Side-chain edits in a minibinder against a Companilactobacillus paralimentarius acetyltransferase

The binder covers a run of short strands and connecting loops near the C-terminal end of the target sequence, which comes from an acetyltransferase of Companilactobacillus paralimentarius. This surface offers backbone groups for hydrogen bonding, set among aliphatic side chains, threonines and aspartates. All structures and binding changes described here are computed, and none has been checked by experiment.

Target sequence: MKGAHKMTCQTDLFKLDSRLVDQNQRLLQHLNTGRTCSRETNQLLSEIFGYQLDPTNEIRLPFHTDYGRNIKLGKNIFINCNVTMIDIGTIKIGDDVIIGPDTTLLTTDYSTSKKSQL

Starting minibinder, 78 residues: MIEIPPGIMLLPFDPEKNTQYIVDKKTDKIYAIKLSEDEAPTTNIIKPGLFNKGNLTEISFDELSDVKKEEVIEFKKR

This is the structural model for those sequences.
Amino acid sequence: MKGAHKMTCQTDLFKLDSRLVDQNQRLLQHLNTGRTCSRETNQLLSEIFGYQLDPTNEIRLPFHTDYGRNIKLGKNIFINCNVTMIDIGTIKIGDDVIIGPDTTLLTTDYSTSKKSQL
Amino acid sequence: MIEIPPGIMLLPFDPEKNTQYIVDKKTDKIYAIKLSEDEAPTTNIIKPGLFNKGNLTEISFDELSDVKKEEVIEFKKR
Repeated sequence: MKGAHKMTCQTDLFKLDSRLVDQNQRLLQHLNTGRTCSRETNQLLSEIFGYQLDPTNEIRLPFHTDYGRNIKLGKNIFINCNVTMIDIGTIKIGDDVIIGPDTTLLTTDYSTSKKSQL
Repeated sequence: MIEIPPGIMLLPFDPEKNTQYIVDKKTDKIYAIKLSEDEAPTTNIIKPGLFNKGNLTEISFDELSDVKKEEVIEFKKR
């Protein structure tokens, strides 16, 4: 019992599916270096996010994320180039949001990570 | 968790002023959030709690650079 408590806490912090992490990094690499049309870009992003991306959204490339499955996008969103989403925790973006270029959304504090976590 | 409310624009980060700018379309208000350099190494990072009332300082449109003024104008057209 006692050793399992520490393992359980770490497991909760590492709720990311490692196979999906790897798969989504490959999709992101293809997306960011390929010649995709807007229709193909929507399909790849939908696969990364794990749901159908509303077609009113526009996400410019390059786009970066650690996982993808913890990002919840509404409608009519514009995300400019070189945006990074570190979605170890949940990232929720409401309708009609615009995110300027070179923005990072960071759900974790790396200083805290040094102390006890990932 | 990070939650960005509907109708918010995050303007490009200003590294000279170490400031993130936010436009709220619903209220037609503009806010500045100065990021601490003690939180380095980052300059354009949005963290949990950024939109808490105490983090926001309202500024006027005239305080924005010409580039950011144009971005706000374009945002209001959407």

Three binder strands pair with the target backbone: the first through I2 and I4, the second through I8 and L10, and the fifth through N44 and I46. A binder helix places F75 against target I98. Each variant is made from the best design so far, initially the starting sequence, and compared with it.

1. Carrying I2V and P5D, the binder is predicted to bind about as well as the starting design. In the first strand, valine keeps the backbone hydrogen bonds to target T90 and K92 and still touches T107, but no longer reaches L105 or L106. Binder loop position 5 only grazes target G94 and V97 as either residue. A little packing at position 2 seems dispensable, and neither edit is kept.

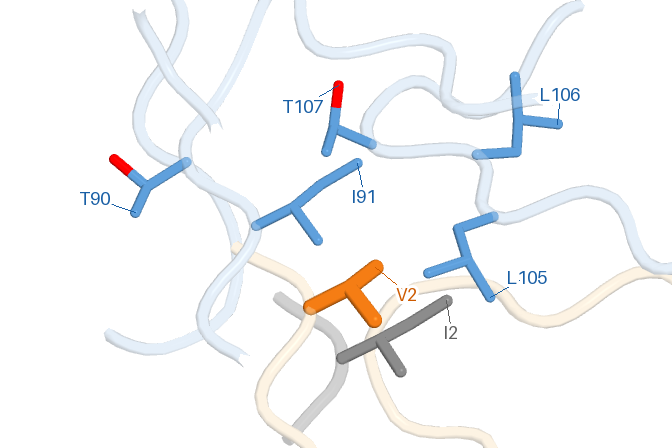
I2V beside target T90, L105, L106 and T107, with the old side chain gray, the new one orange and target residues blue. Each close-up shows one of several predicted models, with close polar atoms joined by dashes; the text follows the consensus of the predictions, so the two can differ.

2. With I45V, predicted affinity for the target is maintained. Both side chains rest against target L106 from the fifth strand, which suggests that the extra carbon of isoleucine adds little. The edit is not carried forward.

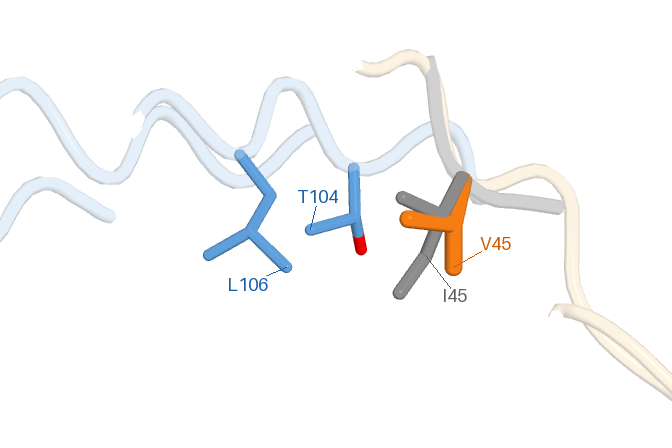
I45V with target T104 and L106.

3. The G7R variant is modelled as an equivalent binder. This loop position keeps its backbone hydrogen bond to target D95, and arginine adds a contact with D96. Despite the acidic neighbors, no salt bridge appears, and G7 stays.

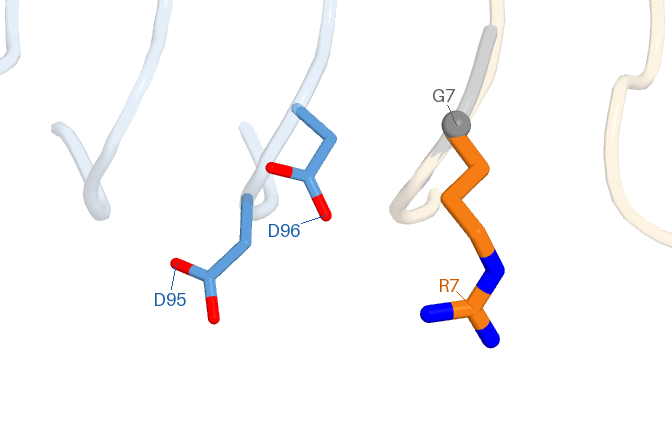
G7R next to target D95 and D96.

4. Carrying P5A and P48S, the binder is expected to be far weaker than the best design so far. Before the edits, binder P5 only brushes target G94 and V97, while P48 lies against target T107. The variant cannot be placed reliably on the target, so its contacts are unknown. Proline restricts the backbone, and replacing two may loosen the loops beside the binding strands, but their effects cannot be separated. Both prolines remain.

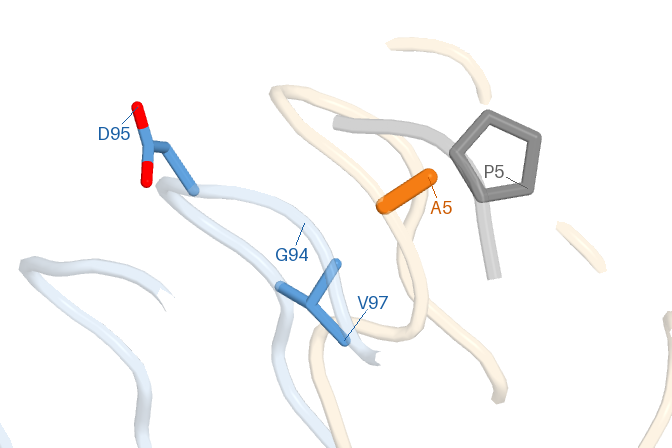
P5A overlaid on the earlier design's pose, near target G94, D95 and V97.

5. After N44Y, computed affinity is about the same. Tyrosine preserves the fifth strand's contact with target T103 and backbone bond to T104, and adds a backbone bond to D102. Elsewhere, binder K25 gains a hydrogen bond to the backbone of target D96, while binder P6 loses its contact with target G94. The edit is set aside.

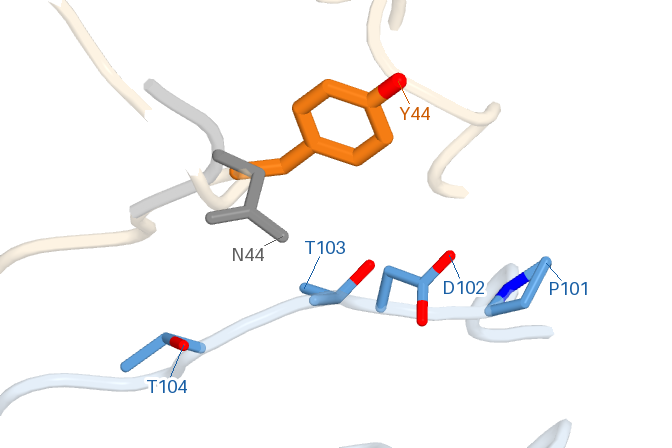
N44Y among target P101, D102, T103 and T104.

6. For the variant with E3Y and I4Y, the prediction is a severely impaired binder. Binder E3 originally forms a salt bridge with target K92, while I4 bonds to the backbone of target K92 and G94 and nestles among I93, V97 and L105. No dependable bound arrangement emerges for the variant. Crowding an aliphatic site with an aromatic ring, removing the charge pair, or both could be responsible. The edits are dropped.

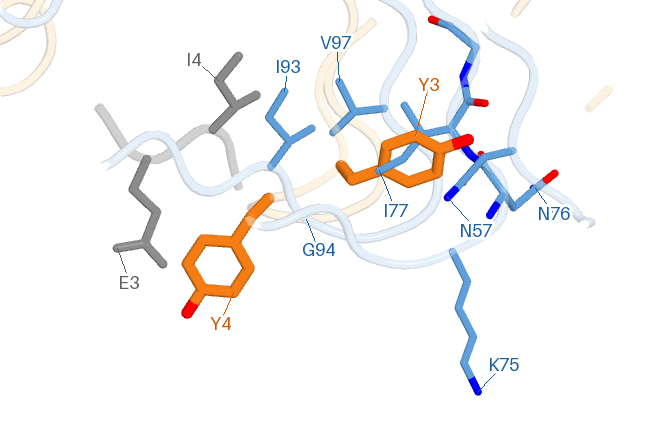
E3Y and I4Y overlaid on the earlier design's pose, with target residues including I77, F78, I93 and V97.

7. With P5K and P48A in place, the binder is predicted to be much weaker. The replaced prolines lie near target G94 and V97 and against target T107, respectively, and the new complex is too uncertain to assign contacts. A second pair of replacements with the same outcome suggests that at least one proline matters, without showing which. The starting design stands.

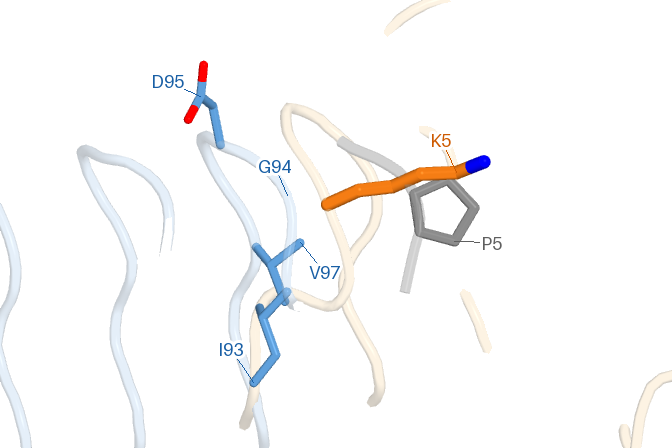
P5K overlaid on the earlier design's pose, beside target I93, G94, D95 and V97.

8. L10N and N44H together leave predicted affinity essentially unchanged. In the second strand, N10 keeps the backbone bonds to target I98 and G100 and trades packing against I99 for hydrogen bonds to T103 and the G100 backbone. Binder H44 contacts target T103 and T104 as asparagine does. Binder I46 also gains contact with target T103, and binder P6 loses target G94. The new polar bonds may offset the lost packing. Neither edit is retained.

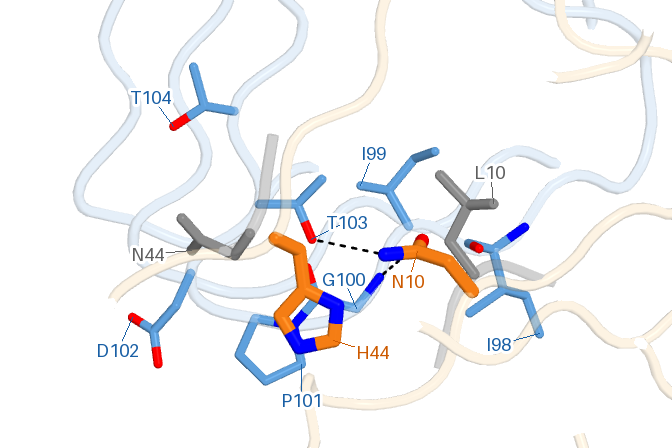
L10N and N44H along the target stretch from I98 to T104.

9. The variant with I8T and F75S is computed to be an equivalent binder. Threonine keeps the second strand's backbone bond to target I98. Serine in the helix scarcely reaches I98, and binder R78 also loses contact with it, while binder K25 bonds to the backbone of target D96. Reduced packing here appears tolerable, but the edits are not adopted.

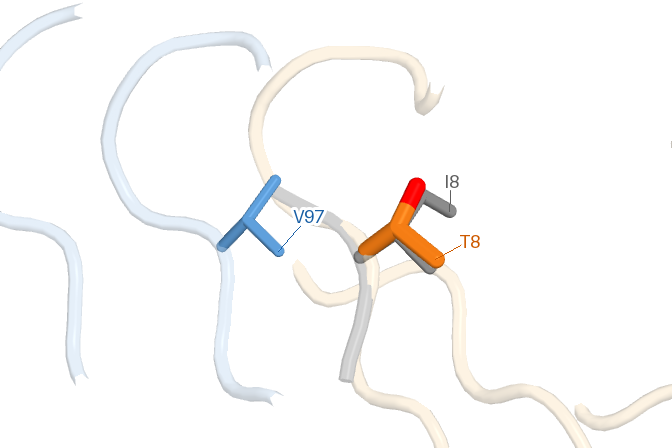
I8T beside target V97.

10. Carrying F75Y, the binder is predicted to be stronger than the best design so far. The ring still lies on target I98, and the residue now forms a hydrogen bond with target N80. Binder K25 also touches target D96 and bonds to its backbone. That backbone bond arises in variants 5 and 9 without benefit, so the likelier explanation is the tyrosine hydroxyl, which can reach a polar partner without sacrificing packing. F75Y is carried forward.

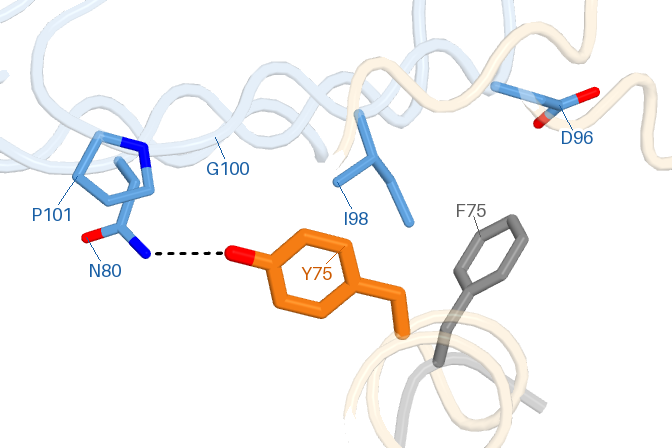
F75Y with target N80, D96, I98, G100 and P101.

11. With L10R, modelled affinity worsens. The backbone bonds to target I98 and G100 survive, but packing against I99 disappears. Binder P6 and I45 lose their contacts with target G94 and L106, although binder Y75 gains target F78. Asparagine also gives up I99 in variant 8, so the difference may be that the long, charged arginine forms no replacement hydrogen bonds. L10 stays.

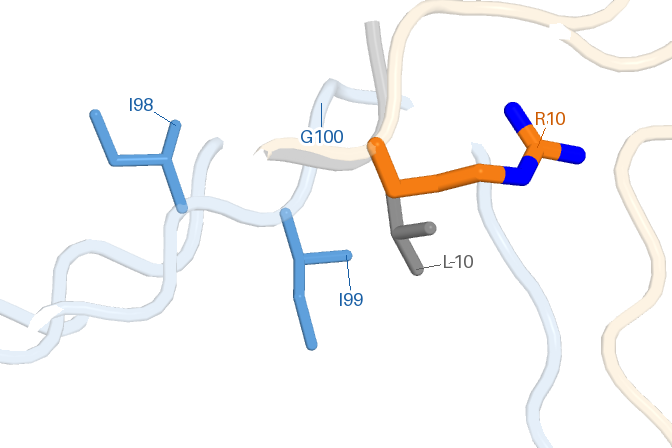
L10R alongside target I98, I99 and G100.

12. For the variant with Q20H and K68I, the prediction is an improved binder. Position 20 in the third strand and position 68 in the helix make no lasting target contact before or after. Binder Y75 gains packing against target F78, while binder P12 and K25 lose theirs against target P101 and D96. These shifts do not clearly explain the gain, and an effect on the binder's own fold is possible. Neither edit can be credited alone, and both join F75Y.

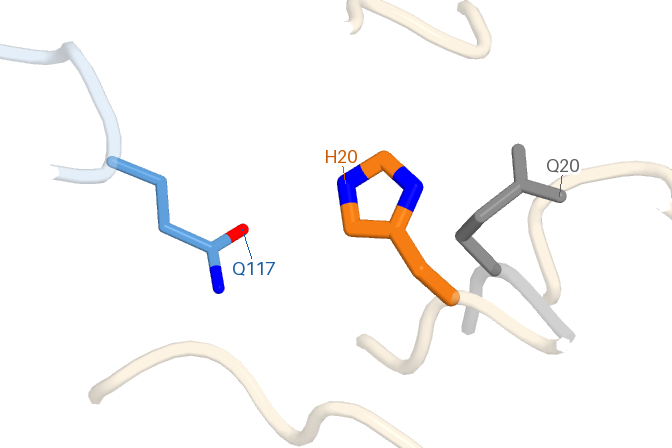
Q20H with target Q117.

13. Carrying E3N, the binder is expected to be no different from the best design so far. In that design, binder E3 leans on target K92 but no longer forms the salt bridge, and the shorter asparagine hardly meets the lysine. Binder E71 and Y75 gain contacts with target P101 and G100, respectively. The negative charge seems unnecessary in this background, and the edit is not kept.

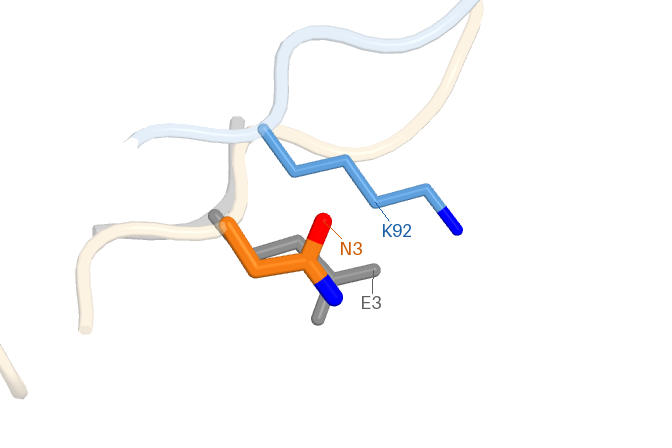
E3N beside target K92.

14. After L35Y, predicted affinity falls. Neither side chain at this loop position holds a steady contact with the target. Binder N44 loses a hydrogen bond to target T103 that is present in the best design so far, while binder K25 regains packing against target D96. The larger ring may act indirectly through the fold, but the contacts do not establish this. L35 remains.

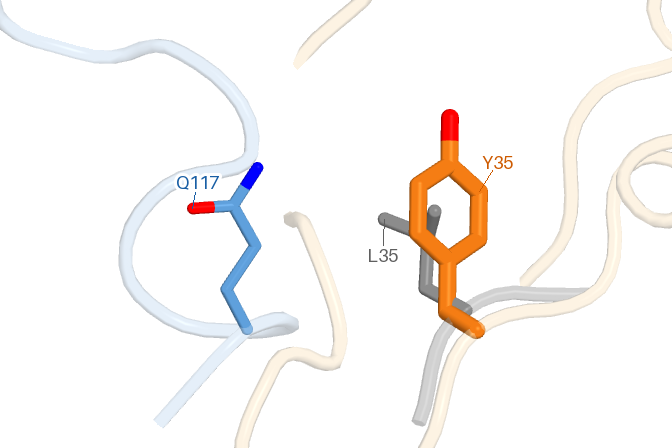
L35Y with target Q117.

15. The variant with I2A and K47M is modelled as an impaired binder. Alanine keeps the backbone bonds at position 2 and the contact with target T107, but loses L105 and L106. At binder loop position 47, lysine only skims target L106 and S111, whereas methionine settles against L106, D109 and Y110. Among other shifts, binder N44 lets go of target T103 and bonds to the D102 backbone. Valine at position 2 loses the same partners without penalty in variant 1, so the cause could be the further shortening, the methionine, or both. The pair is discarded.

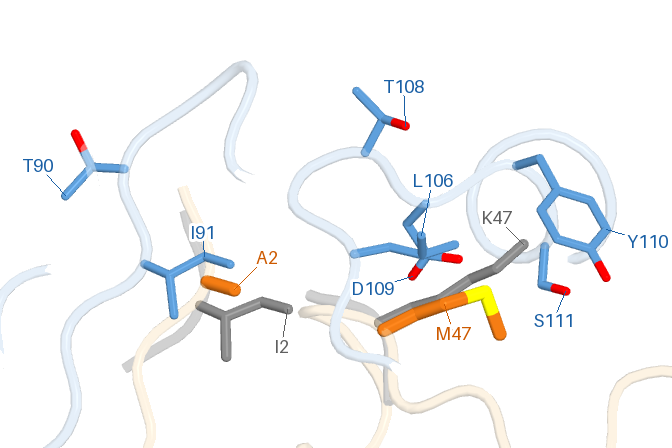
I2A and K47M with target residues including T90, L106, D109, Y110 and S111.

16. Carrying E39S and P48S, the binder is predicted to be weaker. Both are loop edits: position 39 loses a marginal contact with target K115, and position 48 leaves target T107 and only grazes L106. Added packing by binder P12, K25 and I45 does not make up the difference. Every variant lacking P48 fares worse, which implicates this proline, although it is never edited alone. Neither edit is adopted.

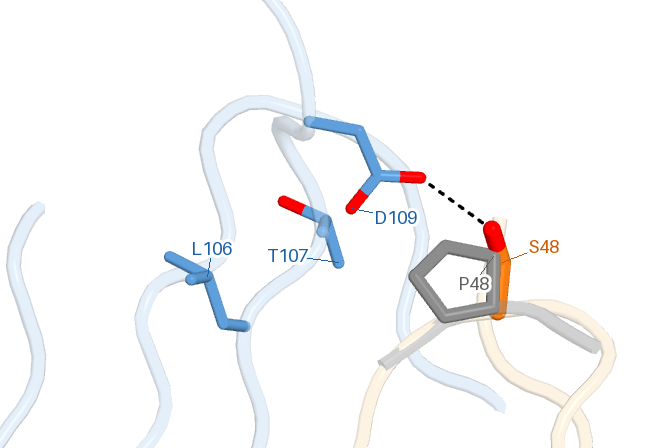
P48S near target L106, T107 and D109.

17. With K53P, computed affinity declines. This loop position has no persistent target contact as either residue, and binder P12 and K25 gain packing against target P101 and D96, so the contacts do not explain the loss. Proline may impose an unsuitable backbone shape here. K53 stays.

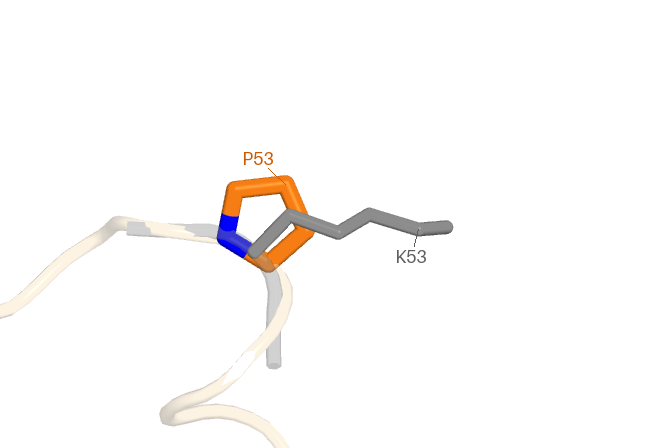
K53P, with no target residue close enough to be drawn.

The best design overall is variant 12, which carries Q20H, K68I and F75Y. It is predicted to bind far better than the starting design, and its interface is modelled with confidence.

Final sequence: MIEIPPGIMLLPFDPEKNTHYIVDKKTDKIYAIKLSEDEAPTTNIIKPGLFNKGNLTEISFDELSDVIKEEVIEYKKR

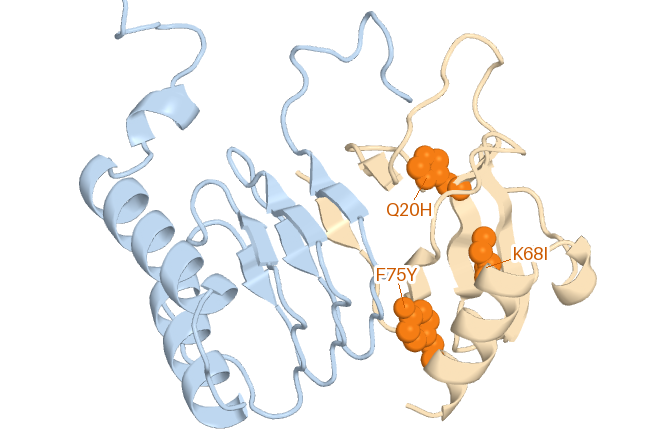
The final complex, with the target pale blue, the binder pale orange and the side chains that differ from the start as orange spheres.

The predictions favor a binder that pairs with this target's backbone along three stretches: binder I2 and I4 with target T90, K92 and G94; binder G7, I8 and L10 with target D95, I98 and G100; and binder N44 and I46 with target T104 and L106. Aliphatic side chains at binder positions 2, 4, 10 and 46 supply the accompanying packing, although a hydrogen-bonding asparagine appears acceptable at 10. Binder positions 3, 7, 8, 44 and 45 accept some change without predicted gain.

The clearest preference is for tyrosine at binder position 75, where it packs against target F78 and I98 and bonds to N80. The predictions also favor H20 and I68 as a pair, despite their lack of steady target contact, and keeping binder P48 against target T107. They disfavor tyrosines at binder positions 3 and 4 together, replacing both P5 and P48, arginine at 10, and I2A combined with K47M. Tyrosine at 35 and proline at 53 are disfavored too, so a loop that makes no target contact cannot be assumed free to change.